Antibody Fv design against a PadR N-terminal domain

The binder covered a helical face and adjoining loops of the target, a transcription regulator PadR N-terminal domain-containing protein. This surface ran from a basic and nonpolar patch to an acidic stretch surrounding a glycine. All structures and effects on binding were computed, and none was tested by experiment.

Target sequence: MTEAGPLHDLTAFQRDLLVVTAKNDGAKGLRLKAELEDLYGEEVNHGRLYPNLDTLVQKGLISKSERDKRTNEYRVTARGRRELSHHIRWLIAADDEVEA

Starting Fv: VH: QVQLTESGPGLVAPSQSLSITCTVSGFPRIIFAVHWVRQPPGKGLEWLVVIDIEGNTNYNSALKSRLSISKDNSKSQVFLKMNSLQTDDTAMYYCARLTGKQYWGQGTTLTVSS VL: DIELTQSPATLSVTPGDSVSLSCRASQSIDKYVHWYQQKSHESPRLLIKYADILESGIPSRFSGSGSGTDFTLSINSVETEDFGMYFCQQVYSYPHTFGGGTKLEIK

In silico complex, binder last:
């Protein structure tokens, strides 16, 4: 039995951050900040970004590795990809229901 | 797609007030911070002011006493007002989205002259 | 306010040359600098964000580097469409000030 998808326990920001990380596999935090800012049109400050990245790491949806002494890289895990795919299919099913 | 368009008076006498409107299209409402930037003829860019989604503002320190910014979300418009105009306020005035993907208006020229 | 000093004020080059433009901040701004190109009678165009991130749709001959107070925009093999004005802007704190600009012109 597959555990209920952790995406249902994510905030909207955390879901967006997971998607952006999936689109930019291996990116550093500043790249992910820039990508989210493209989406929102408002600043995503350090104090919002990094705790939420850490939450996604703690939930096993992304992984964090050191690029150099000051910089980390973030990748979506195999579990993260499966849960994201599950969520996407759930959204698509809702769209089918609104079809006339 | 997002488009910003400035409209203003063109020519204004010294000591009068400026009012410039930025009209935002391509979105059902303004859901990004809107900035104003000016450029005197042949000179560099000067950041003036921002109004964010929540209506919070930050102003250029040197101009704060003469500037105000407001918005009307129902009209998708942002308003810049500047009081006590002088000839060195002559410039191209831009409204723009500057956070994230950037969109600039074409600008509107203000000339302050007798 | 944070001041940005761009140098040189004018840079005259032949197409094909590689060039570097400097932007120096009056205090540390981490990597919180953007670079713009502006051609005559046009709005500014974002080239580089956060010191070294190339904006989508900008040619790869443009690159940025630096952190803290010293920042560089590099153009590898200048093309004829690259002539114009270049500005840096700090986005570390309000007011988000611009540098005075560097004019890139044909020799």

VH and VL denote the binder's heavy and light chains, each numbered sequentially. Initially, VH lay mainly against target residues Glu37 to Glu43, while VL covered the stretch from Lys28 to Asp38.

1. VH Thr99 to Lys changed a CDR-H3 residue that rested against target Glu37, Gly41, Glu42 and Glu43. Predicted affinity decreased sharply relative to the starting design, the first baseline. No reliable pose emerged. Despite its complementary charge, the long lysine probably fitted poorly where a compact, branched residue had been.

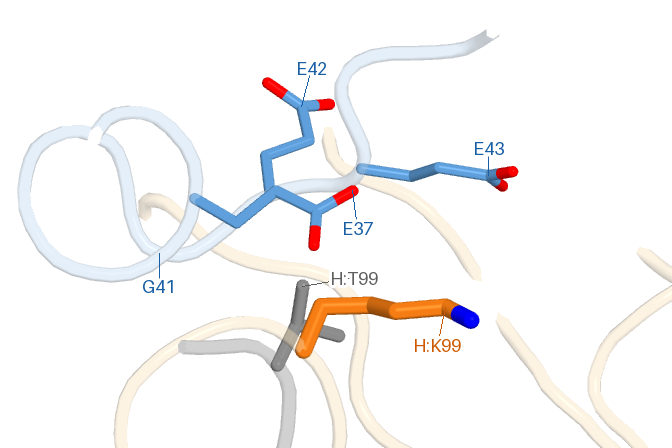
VH Thr99 to Lys, with the old side chain gray, the new one orange, and target Glu37, Gly41, Glu42 and Glu43 blue. Dashes in these pictures mark polar contacts in a single prediction; a bond that most other predictions lack is treated as absent in the text.

2. VL Lys31 to Arg was paired with VL Tyr50 to Asn. The lysine touched target Leu30 near Lys28; the tyrosine covered target Leu30, Lys33 and Ala34 and hydrogen-bonded to Glu37. The pair appeared highly detrimental to predicted binding. The Fv could not be placed confidently. Losing the ring was a plausible cause, though neither change was isolated.

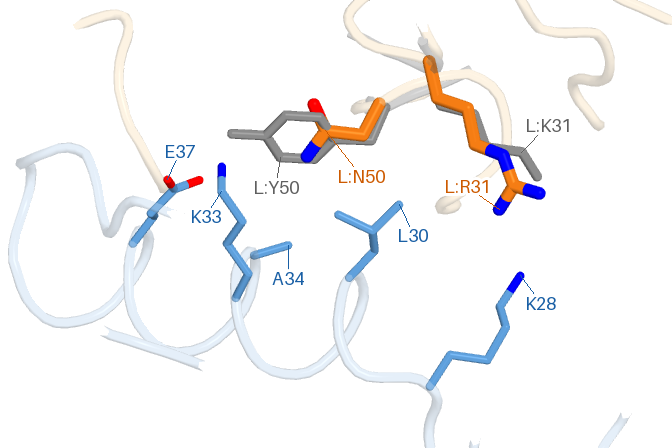
VL Lys31 to Arg and Tyr50 to Asn, beside target Lys28, Leu30, Lys33 and Glu37.

3. VH Thr99 to Lys and VL Tyr50 to Leu altered contacts with the target's acidic loop and helix, respectively. Together they were predicted to leave a much poorer binder than the baseline. The pose was uncertain, and the lysine, already damaging alone, could have accounted for the loss.

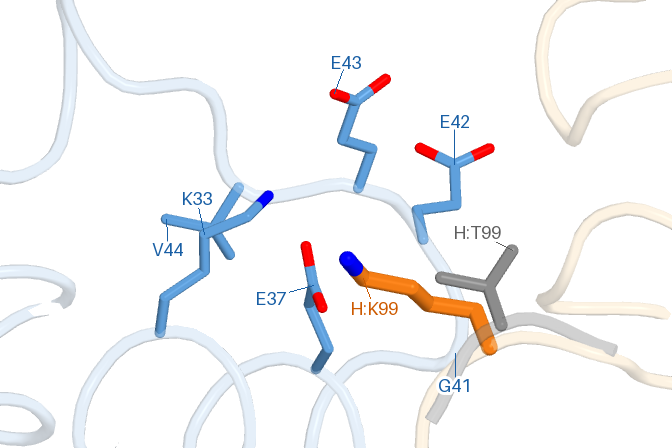
VH Thr99 to Lys, overlaid on the earlier design's pose near target Glu37 and Gly41 to Val44.

4. VH Gly100 to Tyr added a ring where glycine only grazed target Glu37 and Asp38. Modeled binding worsened greatly, with no dependable pose. CDR-H3 may have lacked room for a side chain here, or needed backbone angles that favor glycine.

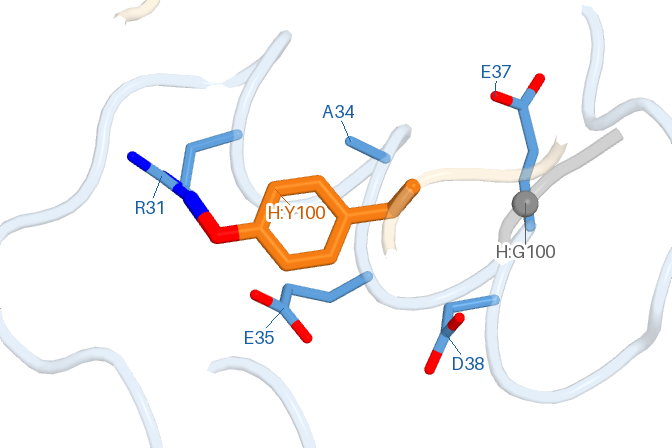
VH Gly100 to Tyr, with target Ala34, Glu37 and Asp38.

5. VH Thr99 to Ile changed the side chain lying against target Glu37, Gly41, Glu42 and Glu43. Computationally, this variant bound favorably compared with the baseline, and it was carried forward. All those contacts persisted. Isoleucine kept threonine's branch at the beta carbon, and its added nonpolar surface probably fitted better against the glycine and the glutamates' carbon stems.

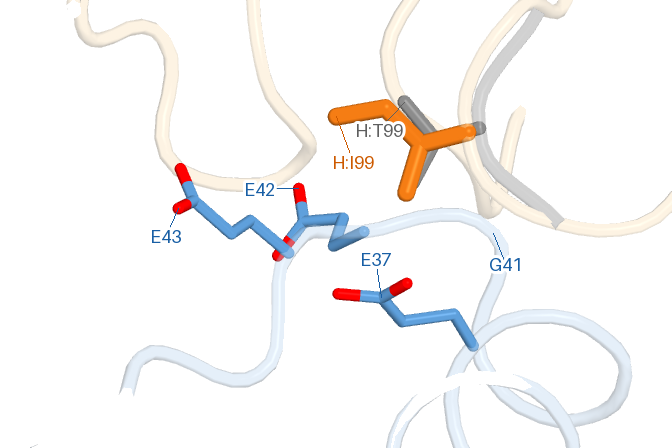
VH Thr99 to Ile, among target Glu37, Gly41, Glu42 and Glu43.

6. VL Ile53 to Ala shortened a CDR-L2 side chain that leaned on target Arg31. Against the new baseline, this greatly lowered predicted affinity. Alanine scarcely reached the arginine, and VL Lys49 lost its packing against target Ala34. The position seemed to need enough bulk to meet the helix.

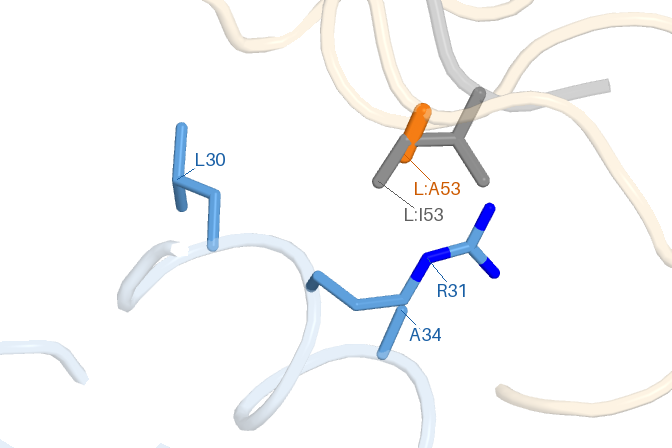
VL Ile53 to Ala, beside target Leu30, Arg31 and Ala34.

7. VL Tyr50 to Leu replaced a residue that covered target Leu30, Lys33 and Ala34 and hydrogen-bonded to Lys33 and Glu37. Computed affinity decreased. Leucine still touched Lys33 and Ala34 but lost Leu30 and the hydrogen bonds, suggesting that tyrosine's reach and hydroxyl were useful.

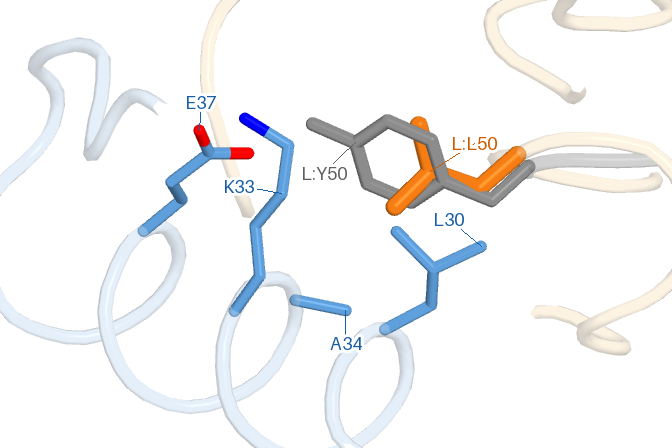
VL Tyr50 to Leu, facing target Leu30, Lys33, Ala34 and Glu37.

8. VH Lys101 to Tyr accompanied VL Ile53 to Leu. The lysine's backbone hydrogen-bonded to target Asp38, and the isoleucine touched target Arg31. The pair appeared beneficial to predicted binding, and both changes entered the baseline. Those contacts remained, while VL Lys49 no longer packed against target Ala34. The contacts did not explain the gain, and neither change could be credited alone.

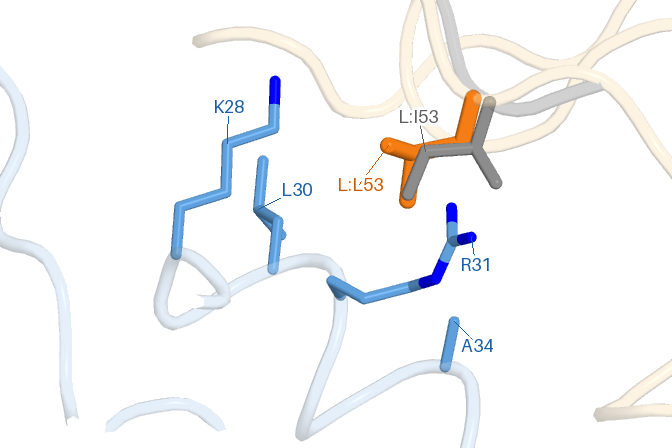
VL Ile53 to Leu, with target Lys28, Leu30, Arg31 and Ala34.

9. VH Ala33 to Gln came with VH Ile99 to His. The alanine shared a backbone hydrogen bond with target Gly41, which the isoleucine also touched, along with Glu37, Glu42 and Glu43. The result was predicted to be a poorer binder. Glutamine kept the backbone bond, touched target Glu42 and bonded to the Glu43 backbone. VL Tyr94 also bonded to target Glu43, and VL Leu53 reached target Leu30. Histidine, however, lost Glu37 and Gly41, which may have outweighed these additions.

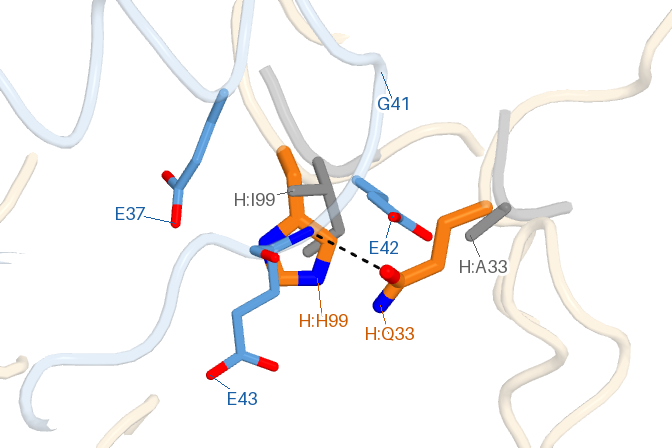
VH Ala33 to Gln and Ile99 to His, near target Glu37 and Gly41 to Glu43.

10. VH Gly100 to Ser was combined with VL Asp52 to Trp. The glycine skimmed target Glu37 and Asp38, and the aspartate formed a salt bridge with target Lys28. Predicted binding worsened severely, leaving no trustworthy pose. Disturbing CDR-H3, removing the salt bridge or both could have been responsible.

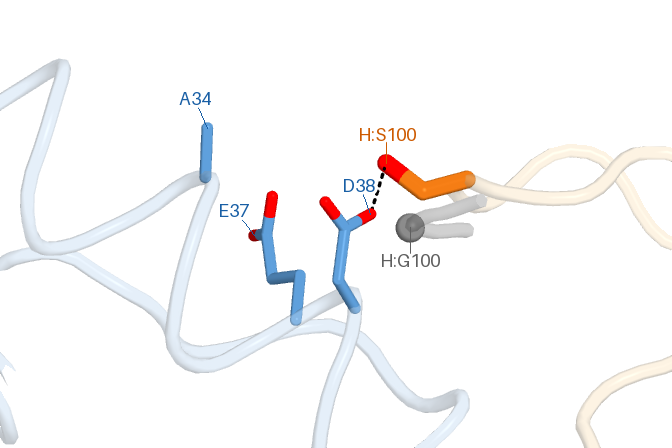
VH Gly100 to Ser, beside target Ala34, Glu37 and Asp38.

11. VH Ile53 to Met changed a CDR-H2 residue that met target Glu42 through packing and a backbone hydrogen bond. Computationally, the variant bound comparably to the baseline, which was retained. Methionine kept the bond but lost the packing, while VH Arg97 gained contact with target Gly41. The backbone may have mattered more than the side chain here.

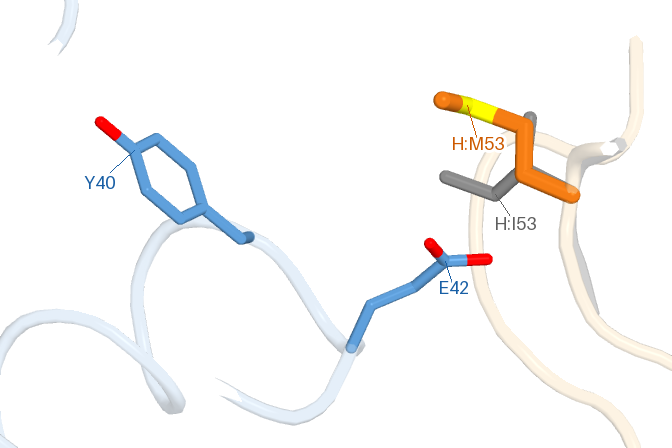
VH Ile53 to Met, with target Tyr40 and Glu42.

12. VH Ile99 to Leu moved the branch point of the side chain touching target Glu37, Gly41, Glu42 and Glu43. This lowered predicted affinity far below the baseline. Like histidine, leucine retained only Glu42 and Glu43. Since leucine and isoleucine are isomers, shape probably counted for more than hydrophobicity alone.

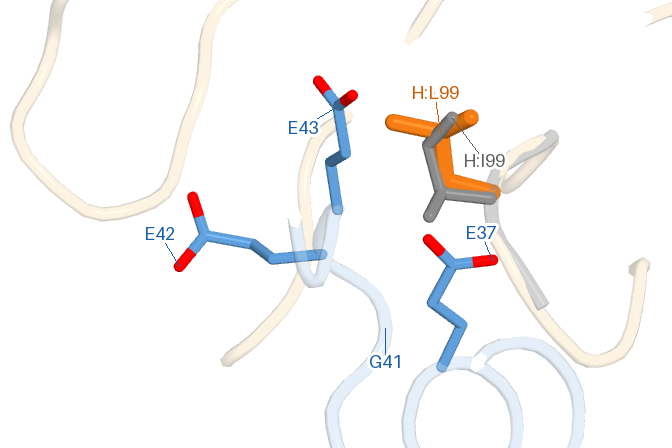
VH Ile99 to Leu, among target Glu37, Gly41, Glu42 and Glu43.

13. VH Asp52 to Glu was paired with VL Tyr50 to Glu. The aspartate sat near the like charge of target Glu42; the tyrosine lay on the target helix, bonded to Glu37. The pair appeared strongly detrimental to modeled binding, and no clear pose was found. A likely contributor was trading the ring for a negative charge beside Glu37.

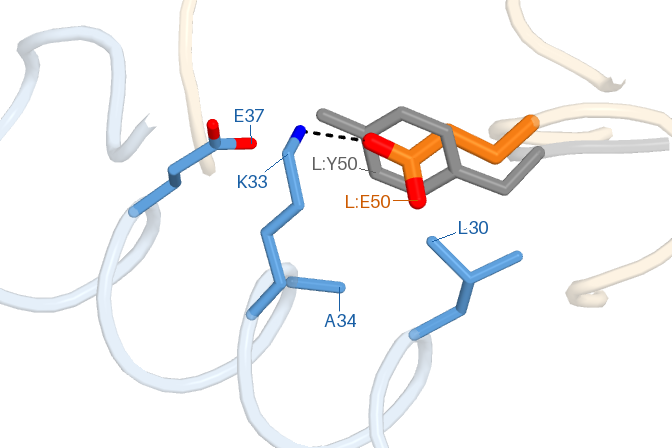
VL Tyr50 to Glu, facing target Leu30, Lys33, Ala34 and Glu37.

14. VL Tyr32 to Arg replaced a CDR-L1 ring resting on target Lys33. Predicted affinity decreased steeply. Arginine formed a salt bridge with target Glu43, and VH Glu54 no longer sat near target Glu42, but the new positive charge lay beside Lys33. That repulsion and the lost packing presumably outweighed the gains.

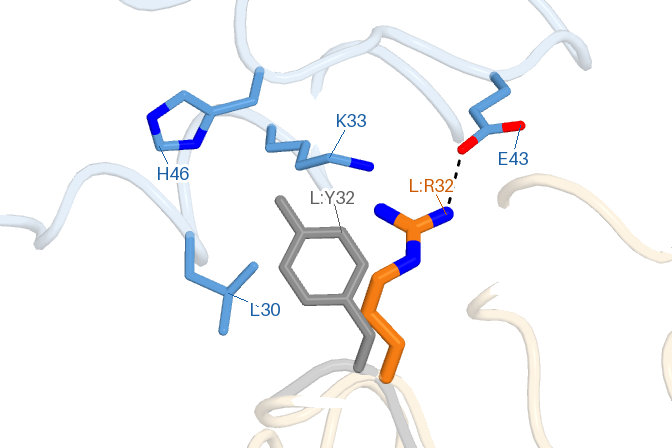
VL Tyr32 to Arg, with target Leu30, Lys33, Glu43 and His46.

15. VL Leu53 to Val trimmed the side chain against target Arg31. It was predicted to leave a poorer binder than the baseline. Valine still touched the arginine, and the VL Leu54 backbone gained a hydrogen bond to it. These contacts did not explain the decline, although the earlier alanine also suggested that smaller residues filled this space less well.

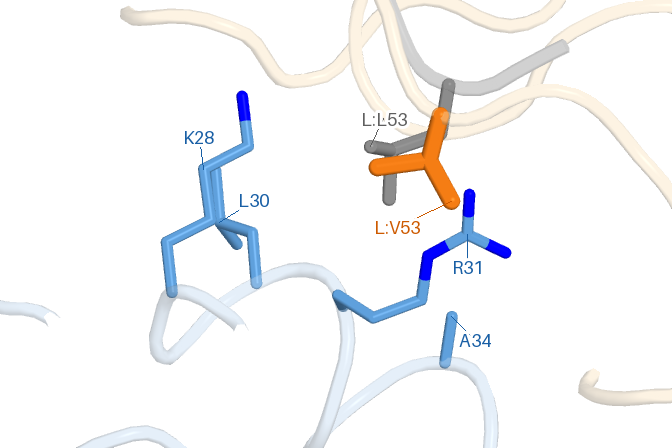
VL Leu53 to Val, near target Lys28, Leu30, Arg31 and Ala34.

16. VH Gly100 to Gln put a flexible polar side chain where glycine lightly brushed target Glu37 and Asp38. Computed binding worsened markedly, and the pose was unresolved. Together with the tyrosine result, this suggested a constraint on space or backbone shape.

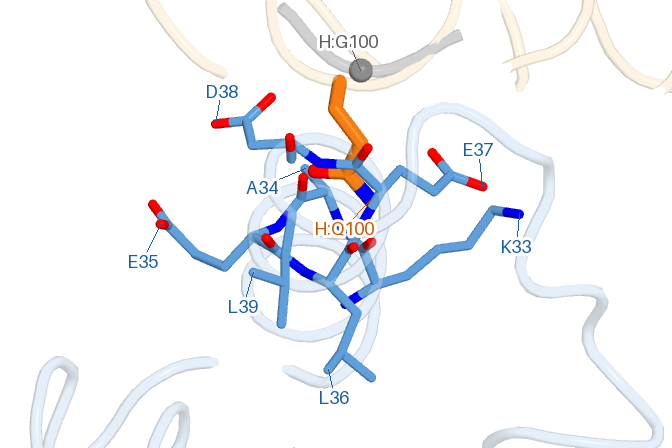
VH Gly100 to Gln, overlaid on the earlier design's pose beside target Lys33 to Leu39.

17. VH Gly100 to Asn and VH Tyr101 to Glu changed neighbors at target Asp38, which the glycine grazed and the tyrosine's backbone hydrogen-bonded. Computationally, the variant bound very unfavorably compared with the baseline, without a credible pose. Losing glycine may have sufficed, and an acid near Asp38 could have added repulsion.

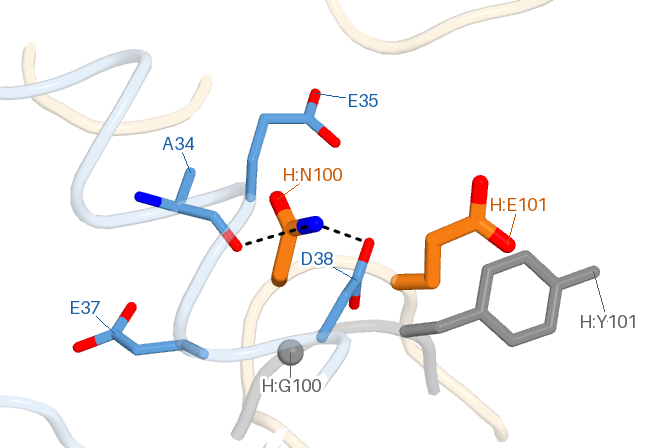
VH Gly100 to Asn and Tyr101 to Glu, with target Ala34, Glu35, Glu37 and Asp38.

18. VL Lys49 to Arg changed a framework residue that formed a salt bridge with target Asp38. This raised predicted affinity above the baseline, and the change was kept. Arginine preserved the bridge and hydrogen-bonded to the backbone of target Ala34, while VL Leu53 gained contact with target Leu30. The broad guanidinium group probably let one residue engage both the acid and the helix backbone.

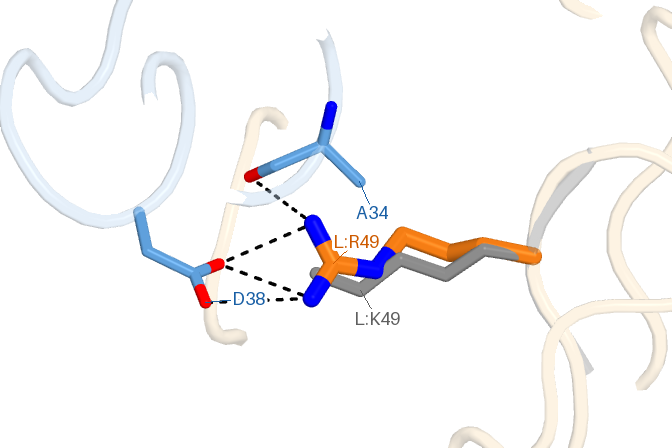
VL Lys49 to Arg, beside target Ala34 and Asp38.

The best design came from trial 18 and carried VH Thr99 to Ile, VH Lys101 to Tyr, VL Lys49 to Arg and VL Ile53 to Leu. It was predicted to bind far better than the starting Fv, with moderate confidence in the modeled interface.

Final Fv: VH: QVQLTESGPGLVAPSQSLSITCTVSGFPRIIFAVHWVRQPPGKGLEWLVVIDIEGNTNYNSALKSRLSISKDNSKSQVFLKMNSLQTDDTAMYYCARLIGYQYWGQGTTLTVSS VL: DIELTQSPATLSVTPGDSVSLSCRASQSIDKYVHWYQQKSHESPRLLIRYADLLESGIPSRFSGSGSGTDFTLSINSVETEDFGMYFCQQVYSYPHTFGGGTKLEIK

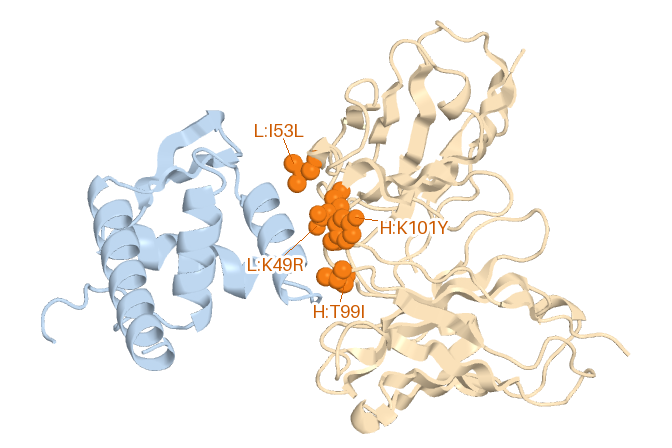
The final complex, with the target pale blue, the binder pale orange and side chains differing from the start as orange spheres.

At the target's acidic stretch, the predictions favored a beta-branched residue at VH 99, preferably isoleucine, followed by glycine at VH 100. The backbones of VH Ala33, Ile53 and Tyr101 supplied hydrogen bonds to target Gly41, Glu42 and Asp38, respectively.

Along the helix, they favored tyrosines at VL 32 and VL 50, arginine at VL 49 opposite target Asp38, and a large aliphatic residue at VL 53 against target Arg31. The gain with VL Leu53 was seen only together with VH Tyr101. VL Asp52 paired with target Lys28, though its contribution was never isolated.

The predictions argued against adding a side chain at VH 100, shrinking VL 53, removing either VL ring, or placing lysine at VH 99 simply because the surface was acidic. Modest changes that preserved the existing fit accounted for the clearest predicted gains.